# Minibinder interface with a Streptomyces YbjN domain-containing protein

Target sequence: MSTFDEYLTDWEFGEDWRPVVEHLAARVTSWPRGAPEPEDFCVDFPVDVLWTDGLLVWTSLVDPVRNMISTCLGGQIDRTGLRCGILNPHNPGDRLDCRFVLLGEGRSLSDLADVLLDWVAVEAARAARTRAEIRATGG

Starting binder: MKRLERLAERLYEIYEDFRGRGLEELAEDAAEYFSDFLRIVAEGDRYEAIYYAMQLLHTAREHARQ

Co-folded model of the target and the binder:
Amino acid sequence: MSTFDEYLTDWEFGEDWRPVVEHLAARVTSWPRGAPEPEDFCVDFPVDVLWTDGLLVWTSLVDPVRNMISTCLGGQIDRTGLRCGILNPHNPGDRLDCRFVLLGEGRSLSDLADVLLDWVAVEAARAARTRAEIRATGG
Amino acid sequence: MKRLERLAERLYEIYEDFRGRGLEELAEDAAEYFSDFLRIVAEGDRYEAIYYAMQLLHTAREHARQ
Repeated sequence: MSTFDEYLTDWEFGEDWRPVVEHLAARVTSWPRGAPEPEDFCVDFPVDVLWTDGLLVWTSLVDPVRNMISTCLGGQIDRTGLRCGILNPHNPGDRLDCRFVLLGEGRSLSDLADVLLDWVAVEAARAARTRAEIRATGG
Repeated sequence: MKRLERLAERLYEIYEDFRGRGLEELAEDAAEYFSDFLRIVAEGDRYEAIYYAMQLLHTAREHARQ
């Protein structure tokens, strides 16, 4: 079950974006259990914050010691391309600590969404390995 | 906005579930998060509201695994 379904039930955004959100929802619904969980994914249309007709997608990672959300992985998709990185969990619409850029020329918005989710999967797995290493050292 | 209203409904359901099971401390925590979520929505900070909602959803999920 995906948090994207609430958007799709009451669609109120540009019709070009509906297939992109549907595609994201399908990918997220199939997301392996763990960190992140399917329910941890969020989407927003931040036109009033970013001054762009684009999409913001993120997921939250929990600090296992504090049991609190401590960071977000995600990115921004617009007509220029894809930017992925680290987001402030309290304001993911703020400046992105950008770690990956892919220009949009020749790619559909749904292709960019796939790359965003692939990037998140890789970075979440890296974070999980770091957590396992910390536990192994007593830490 | 409609997304935040539906999220509010889910958070209230978590509170009601904890209360109905007699999980007093969890219900109190959920009530505080729900109250804060509604206040933040009224202030117009949707990203902070989503943070509080995601935190409570995480708490409910972690309890369900016990």

All structures and binding changes here are computed predictions, unconfirmed by measurement.

## The binder's N-terminus and the start of helix 3

If K2R, R3H and E48R are made, the binder is predicted to bind worse than the starting design. Its position 2 still touches target Asp10, but His3 gives up Arg3's salt bridge to target Asp44. Binder Arg48 only grazes target His90, to which Glu48 hydrogen-bonds. Either loss could explain the decline.

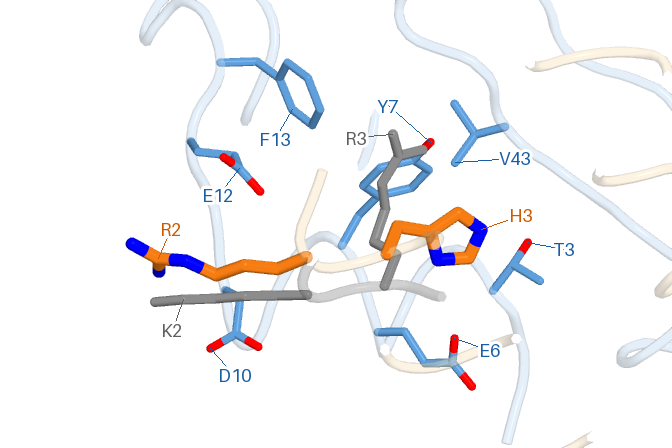
R3H and K2R near target Glu6, Tyr7 and Asp10, with old side chains gray, new ones orange and target residues blue. Only one of the repeated predictions is pictured each time, with dashes for its possible hydrogen bonds; the text counts only contacts that most of the models share.

The predicted effect of R3Y, R46K and Y47W on binding is strongly unfavorable, and this candidate has no reliable bound structure. In the incumbent, still the starting design, both arginines pair with target Asp44, while Tyr47 lies against target Leu56 and Trp58. Tryptophan may be too bulky there, but its effect cannot be separated from the other swaps.

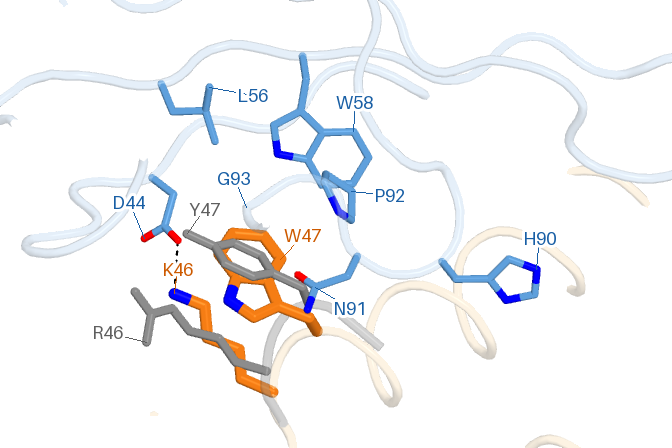
Y47W and R46K beside target Asp44, Leu56 and Trp58.

R6E with Y47M is expected to impair binding severely. No dependable pose emerges. The swaps remove the binder's aromatic ring at 47 and put a negative charge where its Arg6 meets target Glu6, which could cause repulsion.

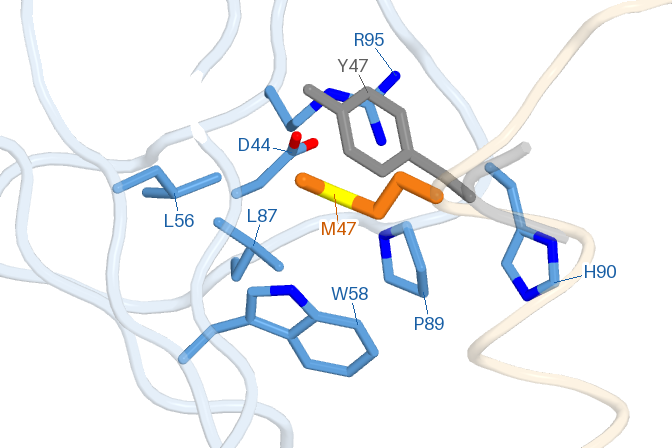
Y47M with target Leu56, Trp58 and Leu87.

With Y47P and E48R, the binder is predicted to bind far worse, and it cannot be placed with confidence. Proline lacks tyrosine's reach toward target Leu56 and Trp58 and constrains the backbone, while arginine reverses the charge facing target His90.

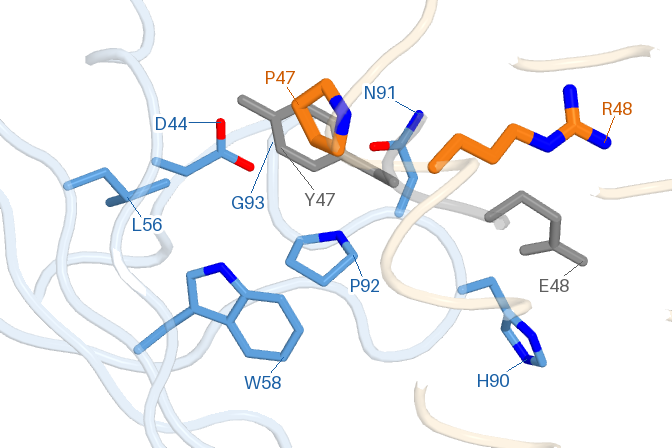
Y47P and E48R near target Leu56, Trp58 and His90.

The computed net effect of R3V, Y47F and Y51F is about neutral, so the incumbent stays. Without their hydroxyls, the binder's rings lose hydrogen bonds to target Asp44 and the Ile69 backbone, and its Val3 cannot keep the Asp44 salt bridge. However, the pose shifts: binder Phe47 reaches target Leu87, Pro89 and Arg95, and binder Asp45 pairs with that arginine. Gains and losses may cancel.

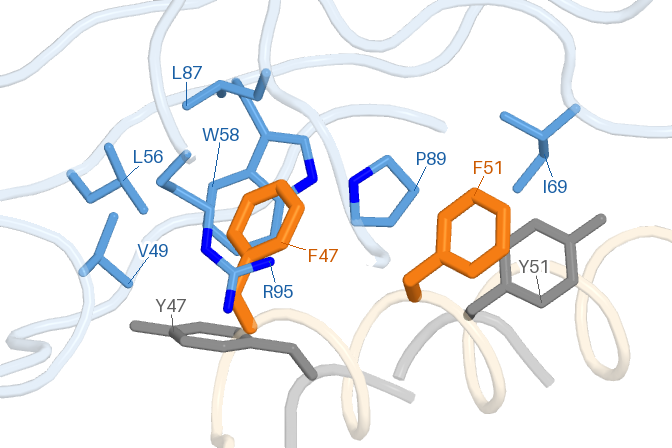
Y47F and Y51F among target Trp58, Ile69, Leu87 and Pro89.

R3L with Y47F is expected to improve binding, and this candidate becomes the incumbent. The pose shifts again, setting binder Phe47 against target Leu56, Trp58, Leu87, Pro89 and Arg95, a mostly nonpolar patch that plausibly suits a ring without a hydroxyl. Binder Asp45 gains the Arg95 salt bridge, and binder Arg46 hydrogen-bonds to target Tyr7. Leucine at 3 covers target Thr3 as well as the Glu6 and Tyr7 that valine reaches. That may help, although the previous candidate also differs at 51.

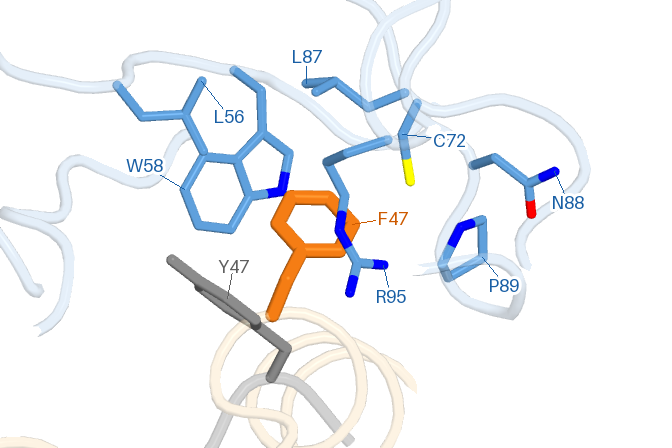
Y47F among target Leu56, Trp58, Leu87, Pro89 and Arg95.

## Helices 1 and 3 along the target's acidic residues

Making L3M and R65L weakens predicted binding. Binder Met3 touches the same target residues as leucine, whereas Leu65 has no lasting contact and forfeits the salt bridge to target Glu37. That loss is the likelier cause, even though the swap removes a like charge near target Arg33.

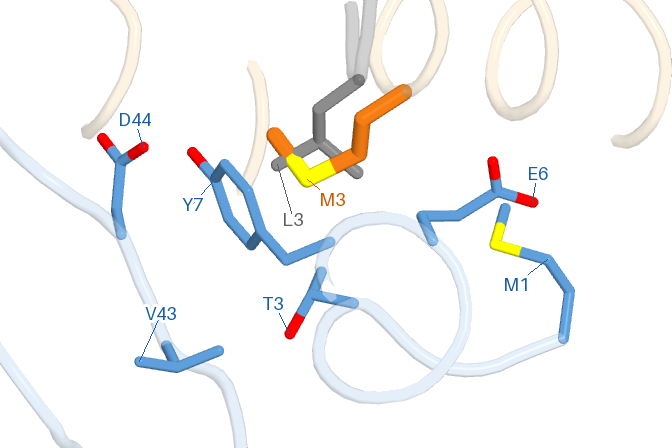
L3M beside target Thr3, Glu6 and Tyr7.

For R6F, M54N and R61K, the modelled effect is strongly unfavorable, with no trustworthy pose. The incumbent's Arg6 and Arg61 pair with target Glu6 and Asp40, respectively, and its Met54 rests on target Asp40 and Cys42. Phenylalanine cannot form a salt bridge, asparagine is shorter and more polar than methionine, and lysine presents its charge differently. Any of these could contribute.

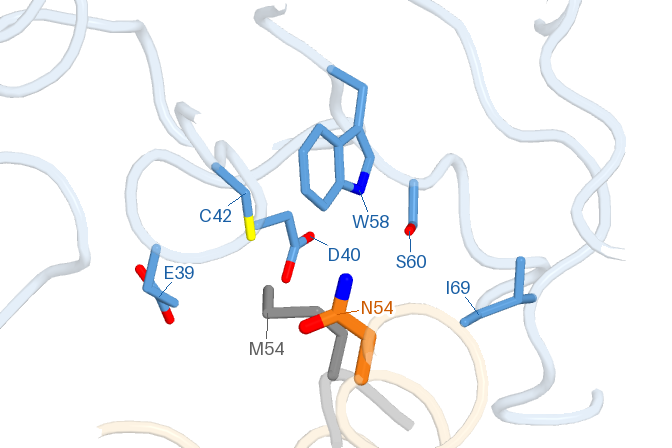
M54N near target Asp40, Cys42 and Trp58.

## The patch around target Trp58 and Pro89

R46N, F47R and I50V together are expected to impair binding greatly. The bound arrangement is uncertain, but the swaps remove a charged partner of target Asp44, put a charge in place of the binder's well-packed ring, and shorten a side chain touching target Trp58.

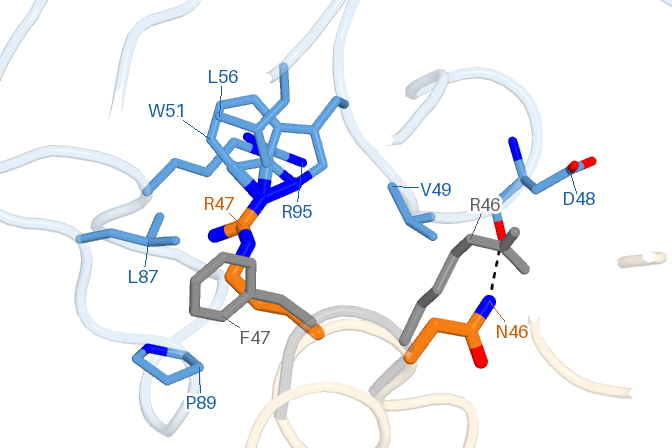
F47R and R46N near target Asp48, Leu56, Leu87 and Arg95.

If L3F, F47N and E48I are made, predicted binding is far worse, again without a reliable structure. The binder's small, polar Asn47 seems a poor match for target Leu56 and Trp58, and its Ile48 side chain cannot hydrogen-bond to target His90. The part played by binder Phe3 is unknown.

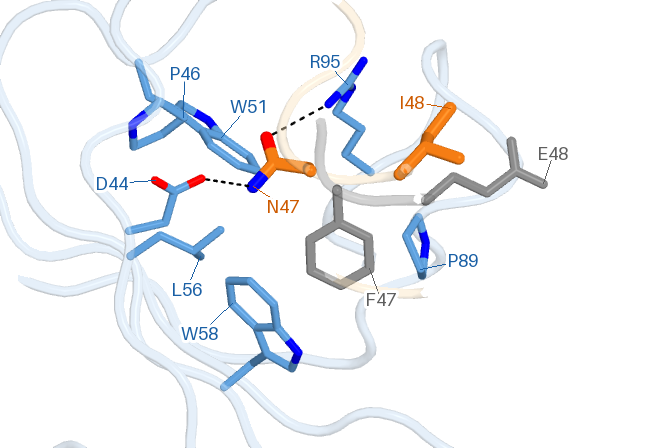
F47N and E48I with target Leu56, Trp58 and Pro89.

The computed effect of I50W with Y52H is strongly unfavorable. Binder Trp50 keeps target Trp58 and trades target Asp44 for Cys42, Ser60 and Cys72, while binder His52 loses tyrosine's contact with target His90. Elsewhere, binder Leu3 leaves target Glu6 and Tyr7, and binder Leu7 leaves target Met1. The large ring may gain local packing at the expense of helix 1.

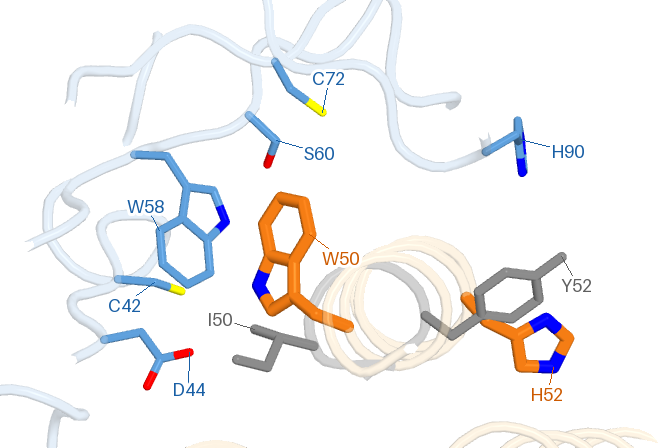
I50W and Y52H beside target Cys42, Trp58, Ser60 and His90.

F47Y with Y51F is predicted to impair binding sharply, leaving no credible pose. The restored hydroxyl at binder position 47 may fit poorly where phenylalanine meets target Leu87 and Pro89. The starting design does accommodate tyrosine in a different pose, so any such penalty seems to depend on context.

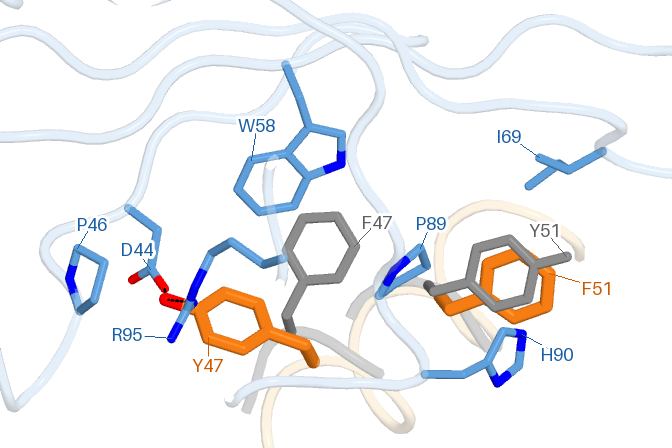
F47Y and Y51F near target Asp44, Trp58, Ile69 and Pro89.

With M1S and Y51F, the binder is predicted to bind better, and both swaps carry forward. Its Ser1 touches target Tyr7 and Phe13 and makes a backbone hydrogen bond to target Glu12, whereas methionine has no stable partner. Binder Phe51 keeps tyrosine's contacts with target Ile69, Cys72, Pro89 and His90, and binder Phe47 now reaches Cys72 too. Neither swap is isolated, but the result suggests that F47Y is the liability in the preceding candidate.

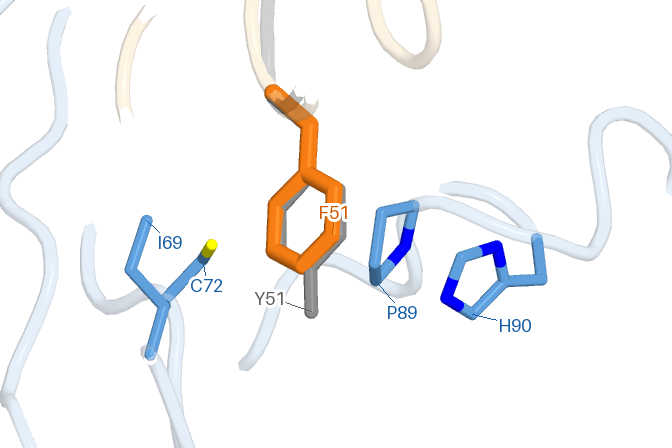
Y51F against target Ile69, Cys72, Pro89 and His90.

## The rim of the interface

For S1D with E48D, the predicted effect is strongly unfavorable. Binder Asp48 retains glutamate's contacts with target Pro89 and His90, hydrogen bond included. Binder Asp1 loses all of serine's contacts, perhaps repelled by target Glu12, although binder Lys2 gains a salt bridge to that residue. The contacts point toward position 1 but do not fully explain so large a drop.

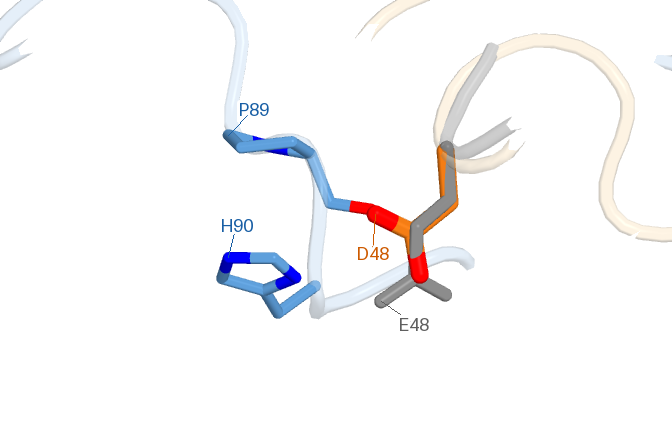
E48D beside target Pro89 and His90.

E32G, H58V and T59I are expected to improve binding, and all three join the incumbent. Binder Val58 stays against target Val62 but loses histidine's hydrogen bond to target Asn67, which binder Ile59 only brushes. Binder position 32, in helix 2, has no persistent target contact before or after. A compact nonpolar residue may suit target Val62, but the contacts give no clear reason for the gain.

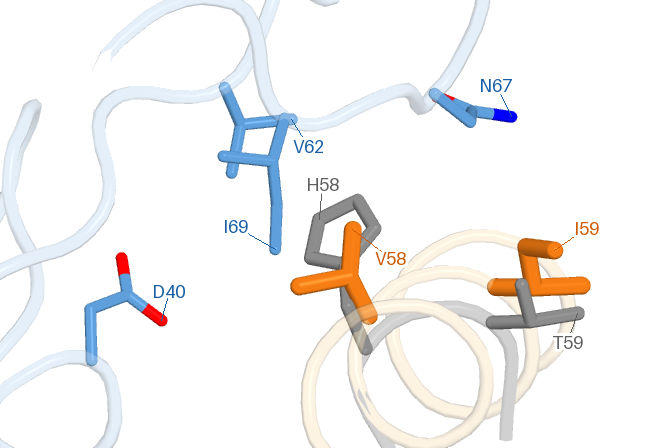
H58V and T59I near target Val62, Asn67 and Ile69.

If K2Q and D45E are made, the binder is predicted to bind worse, so neither is kept. Its Gln2 loses a faint contact with target Asp10, and its Glu45 rests on target Pro92 instead of pairing with target Arg95. Binder Phe47 also slips off target Cys72. The salt bridge may depend on aspartate's shorter length.

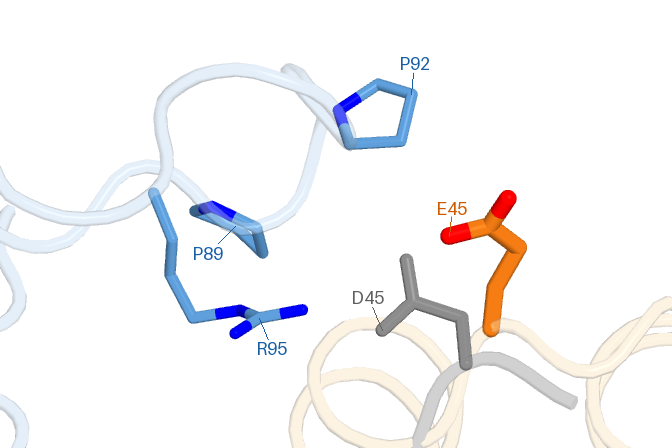
D45E with target Pro89, Pro92 and Arg95.

## The whole interface

The best design carries M1S, R3L, E32G, Y47F, Y51F, H58V and T59I. It is predicted to bind far better than the starting design, with a confidently modelled interface.

Final binder: SKLLERLAERLYEIYEDFRGRGLEELAEDAAGYFSDFLRIVAEGDRFEAIFYAMQLLVIAREHARQ

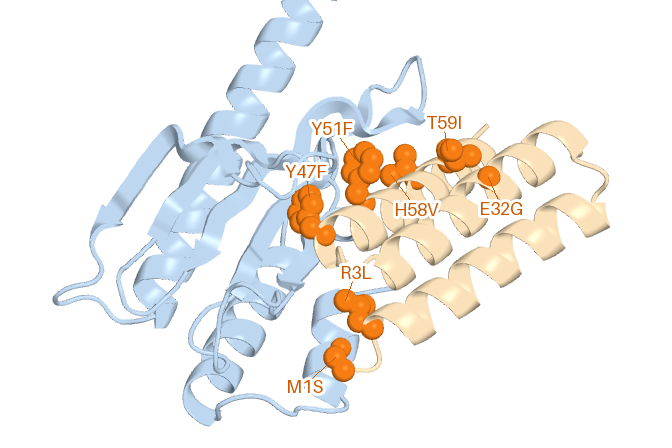
The final complex, with the target pale blue, the binder pale orange and side chains that differ from the start as orange spheres.

The predictions favor a nonpolar center on binder helix 3: Phe47 against target Leu56, Trp58 and Leu87, Phe51 against target Ile69 and Pro89, Ile50 on target Trp58, and Met54 on target Cys42. At the edges, they favor binder Ser1 and Leu3 along the target's N-terminal stretch, and binder Val58 beside target Val62.

Around that center, the favored designs keep complementary polar groups. Binder Arg6, Arg46, Arg61 and Arg65 pair with target Glu6, Asp44, Asp40 and Glu37, respectively. Binder Asp45 pairs with target Arg95, while binder Glu48 and Gln55 hydrogen-bond to target His90 and to the backbone of target Asn67 and Ile69.

Because every candidate combines swaps, rules for single positions remain inferences. With that limit, the predictions argue against replacing the binder's Phe47, putting a bulky ring at 50, placing an acid at 1, or disturbing the charged side chains that surround the center.